The target is a DUF1684 domain-containing protein from the Bacteroidota/Chlorobiota group.

Target sequence: MKQIVLSLVAILLLSNTIWAQNDKKVAIKEIKEHQKELNKAYKDPEKSPLDPADLKKFKKHDFFPINLEYRVKAKLIVTENEGFFDMVTTTTRRPKYRKYGIIEFEIEGKKYQLSVYQSQDLQGKIVYKDYLFLPFKDLTNGIDTYKVGRYIELAIPKEGNEIIVDFNKAYNPYCAYSNDYSCPIVPSENHLNVRIPAGIRYKKKKEDE

Starting minibinder sequence: MRIVLDLNDIKEEEIKRALKEYGLEYEDFLEAMKIFQRKGESSVQAKVFRFKVEDGKTVVLALNFFRNYLFLDIYEEN

A model of the two together, with the target as the first chain:
């Protein structure tokens, strides 16, 4: 009796370890696929935001090492009855957005929150109504990452209020690479007082020295 | 001004009327589209094209493409 119970507990513990390792491998593969696709898009002359001279020189983006501590489970709190507001951009363009909700998460046991937004134009489209925009700043900006901040795209969860936020998938605004774009400015409520060393980095140009 | 264009139902006359309010011609939009070529699909970021019009003002066309939709913003820069 005791030996059978001890063996079953050992099997259960071993199974949990195998499942956890598989989840990490799937997450790393997903992040690597994102990085590969981002590099592919920037190399493609029909998709890239790069000027022709920069496009010719482009090899690959610079990324932080993948760190699953910055793939977080967040609690999505929907903020109902929010009106539309003018999203500030790098130009005088003012697209209409609505704050969809707040995501709450932890990094190293400390609590943080970010607001997530929906574009007015996408809310009424059945195919696109689940898209959320997450612009954010953190303490890496201007040191390891683009000074103005970075973006993440999320999907509204089909069920419940849990959403995976993977900062390893953070990408740069096109404005980091070209003056020909109008890009959302990260709202002040999304300026985090923490380092998030994950996702895309940004190499300063020599003239910035 | 903002125009949302379904690629399966392009409304050329709506674009022409909107451009004319800002002193632009449809050819200006076509020139911008030729350069734009759907570069950088994004629901949040737009490529901008600047035009000088009468009275010295600058009119901006901002274009972004997401899925089956083209988004055109037309506005003046002061």

All structures and binding changes here come from a computational model judging predicted interfaces, not from measurements.

Does binding survive S42F + A46S intact?

Result: No, it is predicted to weaken against the starting design, our first baseline. In the binder's loop, S42 only grazes target Y174, while phenylalanine reaches target L122 and Y131. Strand position 46 keeps its contacts with target R93 and S182. Elsewhere, binder G40 loses its backbone hydrogen bond to target K47 and binder V44 leaves target Y97, so the larger ring may unsettle the loop.

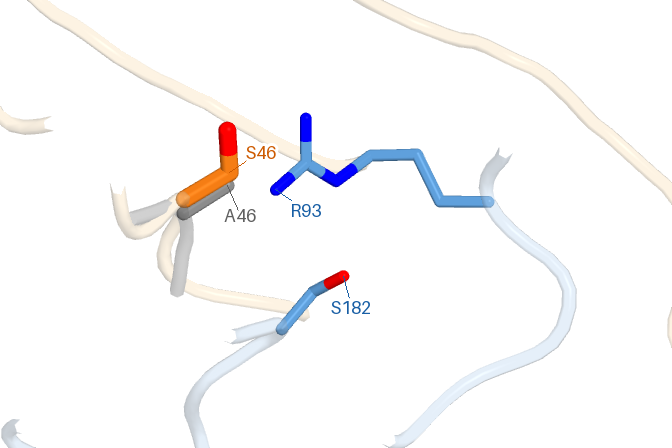
A46S beside target R93 and S182, with the old side chain gray, the new one orange and target residues blue. Here and below, any dashes link polar atoms that lie close in one sampled model; the text counts only contacts that most of the models share.

With V44L + Y69Q, does the binder become less sticky toward the target?

Result: Yes, it is predicted to be far less sticky. Leucine at loop position 44 keeps valine's contacts with target Y97, F133 and P184. On the binder's fourth strand, Y69 rests against target K125 and Y128, which glutamine hardly reaches. Losing that broad aromatic face is a plausible cause, though leucine may contribute.

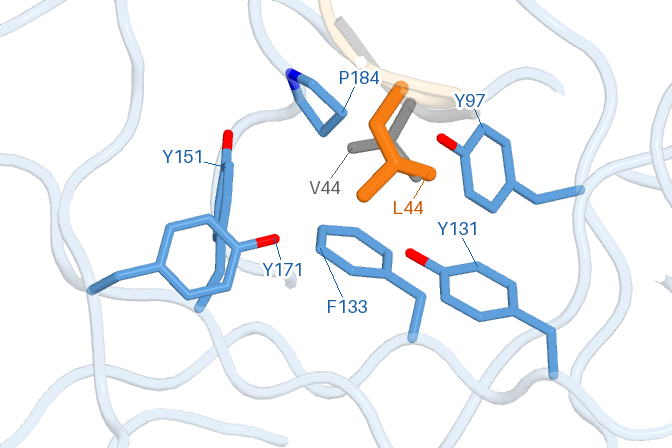
V44L among target Y97, Y131, F133 and P184.

Is G40M + Y75F likely to strengthen binding?

Result: Yes, the model predicts stronger binding. Loop position 40 trades its backbone hydrogen bond with target K47 for methionine's contacts with target Y174 and Y181, whose rings suit a flexible, nonpolar side chain. Strand position 75 gives up its hydrogen bond to target T91 but lies against T91, T92 and R93. Added nonpolar contact may outweigh the lost bonds, and this pair enters the baseline.

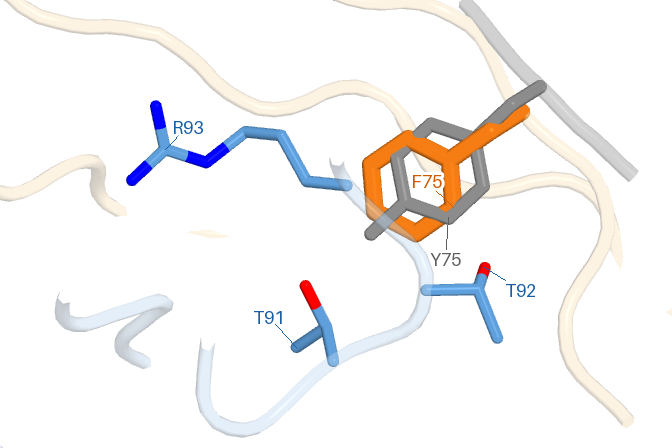
Y75F beside target T91, T92 and R93.

Will the target be bound less tightly after M40Q + V44L + E76I?

Result: Yes, less tightly, according to the prediction. Glutamine at 40 hydrogen-bonds to target Y174 but gives up methionine's packing against Y174 and Y181. Leucine at 44 loses target P184, and strand position 76 loses its backbone hydrogen bond to target T92. The new polar contact apparently cannot make up for these losses.

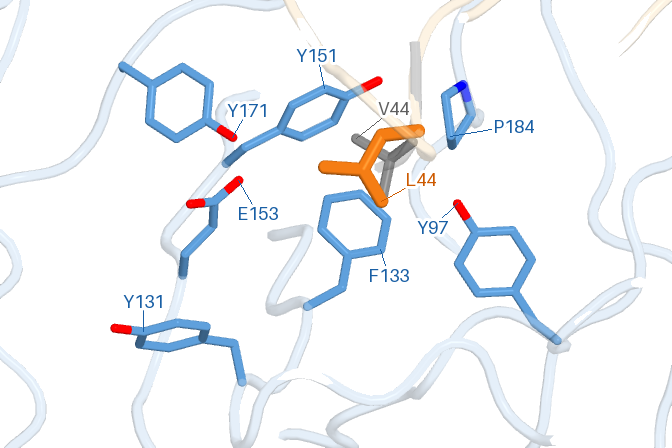
V44L surrounded by target Y97, F133, Y151 and P184.

Suppose Q45A + V48F were introduced into the binder. What would happen to its binding?

Result: It would be expected to weaken greatly, and the model cannot place the binder reliably. In the baseline, loop residue Q45 nestles among target Y151, P173, Y174 and C183 and hydrogen-bonds to the backbone of Y174. Binder V48 pairs backbone to backbone with target D180. Alanine probably leaves a gap, while phenylalanine may crowd the pairing.

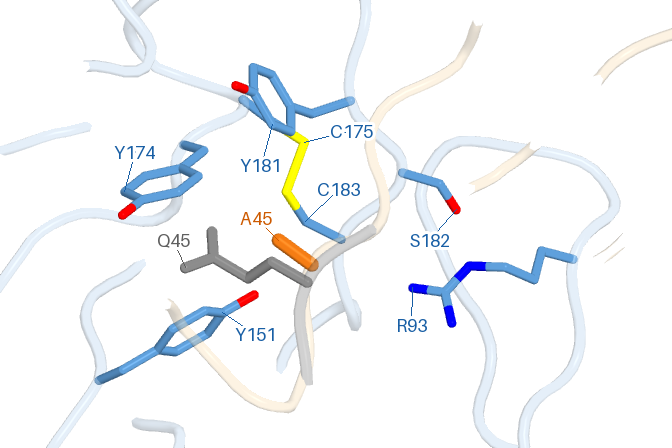
Q45A near target Y151, Y174 and C183.

How does K39I + D73P + E76D compare with the baseline in affinity?

Result: Its predicted affinity falls far short, with no dependable binding arrangement. Isoleucine cannot form the salt bridge that loop residue K39 makes with target E46. In the baseline, binder D73 touches target R93 and binder E76 makes a backbone hydrogen bond with target T92. Proline lacks a backbone NH and could distort the strand carrying both, though no mutation is isolated here.

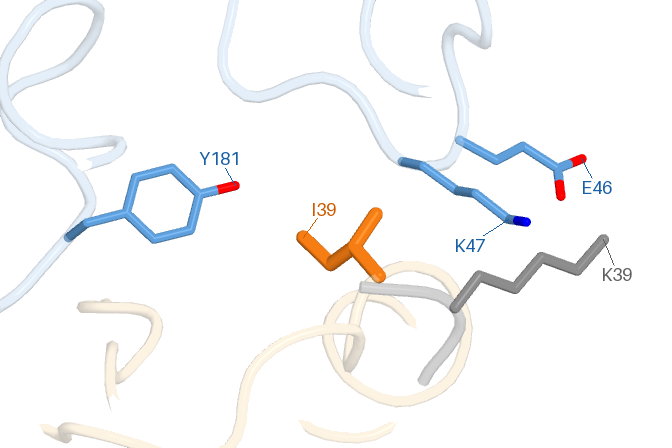
K39I beside target E46, K47 and Y181.

Does binding survive Q37K + S43P + V44T intact?

Result: Yes, and it is predicted to improve. Loop residue Q37 only brushes target E46, whereas lysine lies along target P45 and E46 and hydrogen-bonds to the backbones of P45 and S48. Proline at 43 gives up serine's hydrogen bond to target Y131, but touches both Y131 and L122 and may stiffen the loop. Threonine, shaped much like valine, preserves the contacts at 44. The mutations share the credit and all join the baseline.

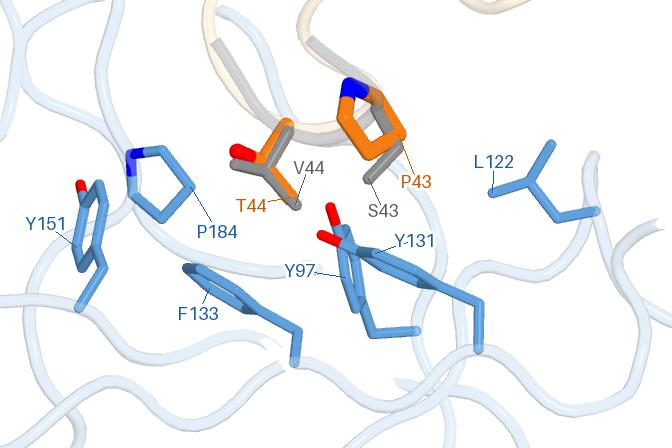
V44T and S43P with target Y97, L122, Y131, F133 and P184.

With K39R + E41K + F75Y, does the binder become less sticky?

Result: Yes, far less sticky in the model. Arginine at 39 keeps lysine's contacts with target E46 and K47, and loop position 41 remains at the fringe of target Y174. Tyrosine at 75 regains its hydrogen bond to target T91, while binder E76 loses its backbone bond to target T92. These modest shifts do not explain so large a drop.

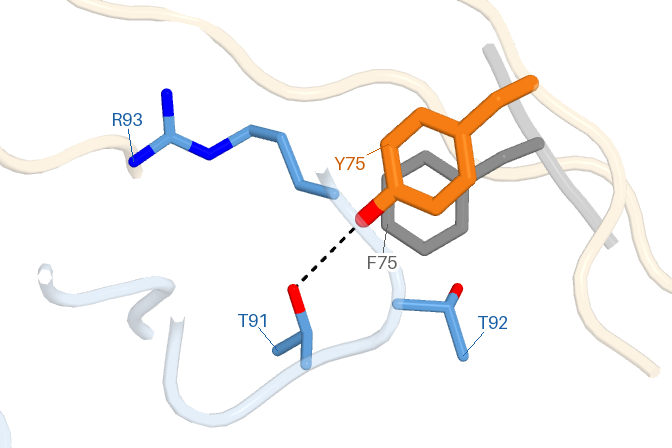
F75Y next to target T91, T92 and R93.

Is K39L + R67P likely to strengthen binding?

Result: No, it is predicted to weaken it sharply. Leucine at 39 only skims target E46 and K47, where lysine sat closely, and binder K37 loses its hydrogen bonds to target P45 and S48. Loop position 67 still touches target Y128 as proline. An uncharged side chain may be a poorer neighbor for acidic E46.

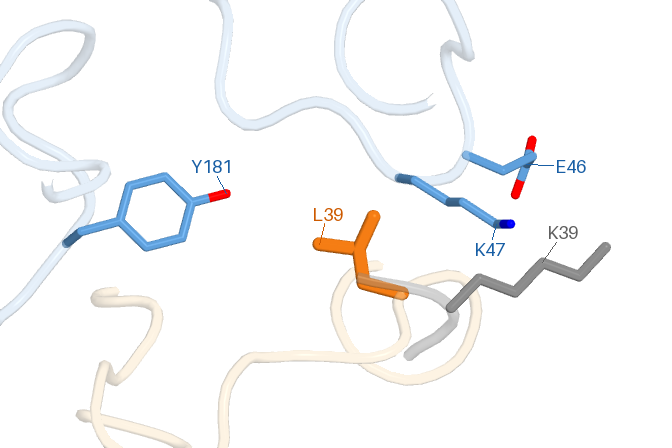
K39L near target E46, K47 and Y181.

Will the target be bound less tightly after R2T + K39L?

Result: Yes, the model expects a looser hold. On the binder's first strand, R2 forms a salt bridge with target D121 but sits near the like-charged target R93. Threonine removes both attraction and repulsion. Leucine at 39 again makes only glancing contacts, and binder K37 again loses its hydrogen bonds, so either site could be responsible.

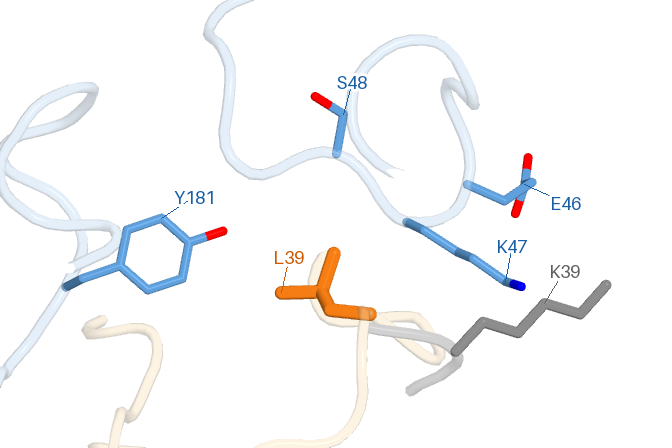
K39L alongside target E46, K47, S48 and Y181.

Suppose R38K + K39L were introduced. What would happen to binding?

Result: It would be expected to weaken. Loop position 38 contributes little contact with either side chain. Leucine at 39 settles against target K47 and Y181 but leaves E46. Meanwhile, binder M40 shifts away from target Y181 and binder K47 loses its salt bridge to target D180, suggesting that the rearrangement costs more than it gains.

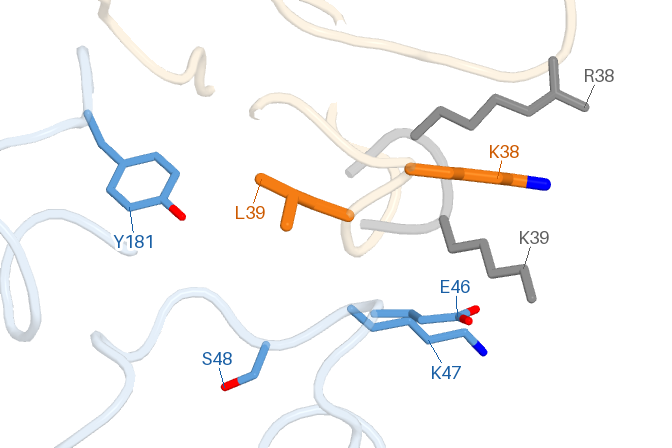
K39L and R38K with target E46, K47, S48 and Y181.

How does R38K + R67P compare with the baseline in affinity?

Result: It falls short in the prediction. Position 38 has no lasting contact before or after. Binder R67 leans against target Y128, but proline here does not, and binder Y69 loses that ring too. Proline may reshape the loop that presents these residues to Y128.

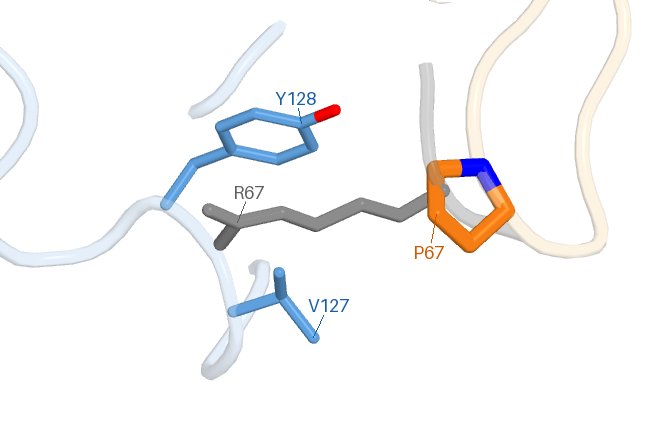
R67P near target V127 and Y128.

Does binding survive K39L + F66L intact?

Result: No, computed binding weakens. On the binder's third strand, F66 spans target L122, Y128 and Y131, while leucine keeps only L122 and seems too small for this aromatic patch. Leucine at 39 slips from target E46 and K47, and binder K37 loses its hydrogen bonds, although binder R38 picks up a salt bridge to target E46.

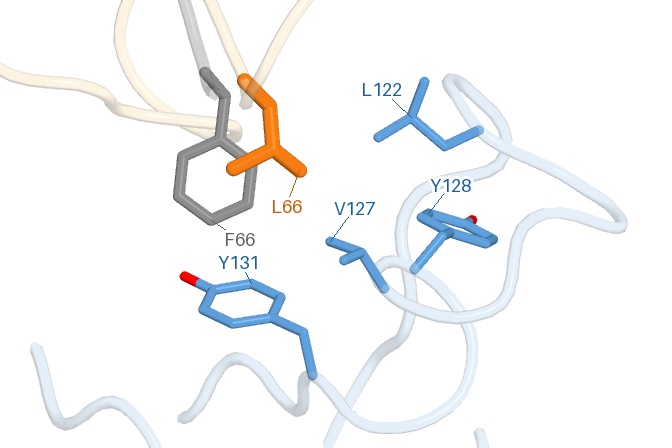
F66L among target L122, V127, Y128 and Y131.

With K39L + A62G + F66L, does the binder become less sticky?

Result: Yes, it is modelled as less sticky. Leucine at 66 now keeps only target Y128, again covering just part of the patch. Glycine at 62 removes a faint contact with target R93 and may loosen its strand. Leucine at 39 touches target K47 and Y181, but both it and binder K37 lose target E46.

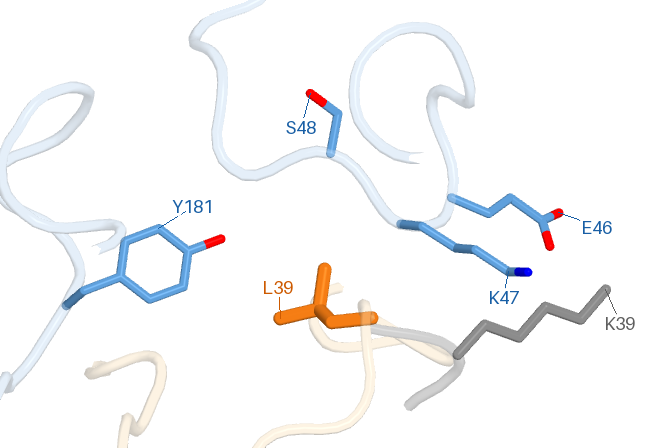
K39L close to target E46, K47, S48 and Y181.

Is I3L + R38K + R67P likely to strengthen binding?

Result: No, the prediction is weaker binding. Strand position 3 makes no stable target contact either way. Lysine at 38 now reaches target E46, but binder K37 loses that residue and its own hydrogen bonds, even with K39 retained. Proline at 67 only grazes target Y128, another hint that it suits this loop less well than arginine.

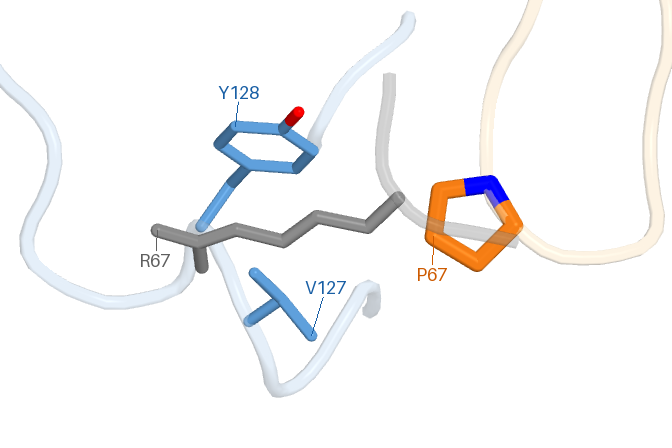
R67P beside target V127 and Y128.

Will the target be bound less tightly after M40P + K47V?

Result: Yes, it is predicted to be bound less tightly. Proline at 40 keeps most of methionine's contacts but loses target K47. On the binder's second strand, valine at 47 still touches target Y181 but cannot form lysine's salt bridge to target D180. Binder K37 also loses its hydrogen bonds, and a new salt bridge from binder R38 to target D51 apparently does not compensate.

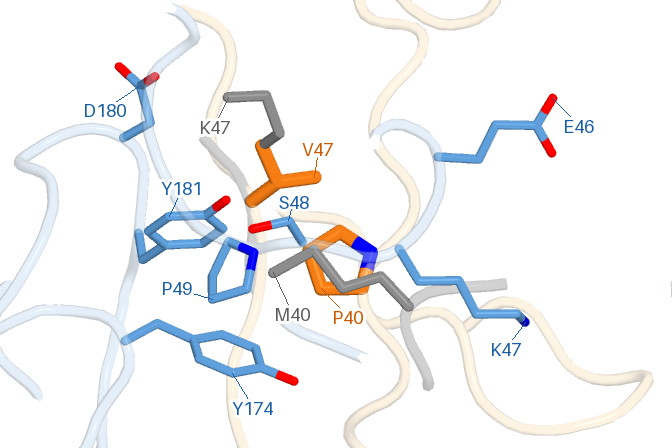
M40P and K47V with target K47, P49, Y174, D180 and Y181.

The best design overall carries Q37K + G40M + S43P + V44T + Y75F, and its interface is predicted with confidence.

Final sequence: MRIVLDLNDIKEEEIKRALKEYGLEYEDFLEAMKIFKRKMESPTQAKVFRFKVEDGKTVVLALNFFRNYLFLDIFEEN

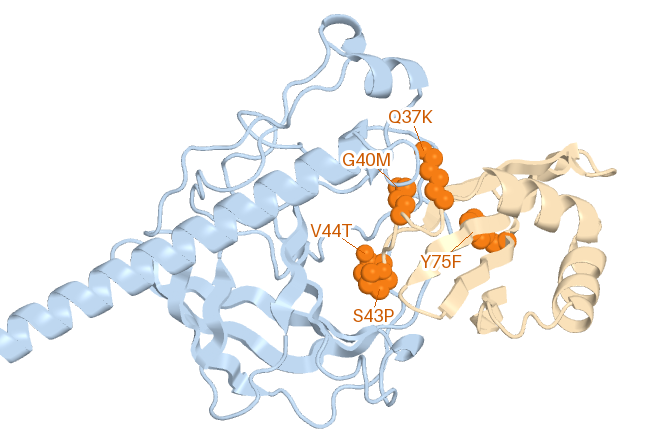
The whole final complex, with the target pale blue, the binder pale orange and side chains that differ from the start as orange spheres.

Because mutations always came in groups, each position's preference is an inference. The predictions favor a binder loop fitted closely to the target's aromatic surface: methionine at 40 against Y174 and Y181, proline at 43 against L122 and Y131, compact threonine or valine at 44 against Y97, F133 and P184, and glutamine at 45 bonded to Y174's backbone. Binder A46 and V48 continue with backbone pairing to target S182 and D180.

Around this core, the predictions favor aromatic side chains at binder 66 and 69 near target Y128, and phenylalanine at 75 along target T91 to R93. They also favor positive side chains by the target's acidic residues: binder K37 and K39 near E46, R2 at D121 and K47 at D180. Designs fare worse in the model when they replace K39, put leucine at 44 or proline at 67 or 73, shrink Q45, F66 or Y69, or enlarge V48.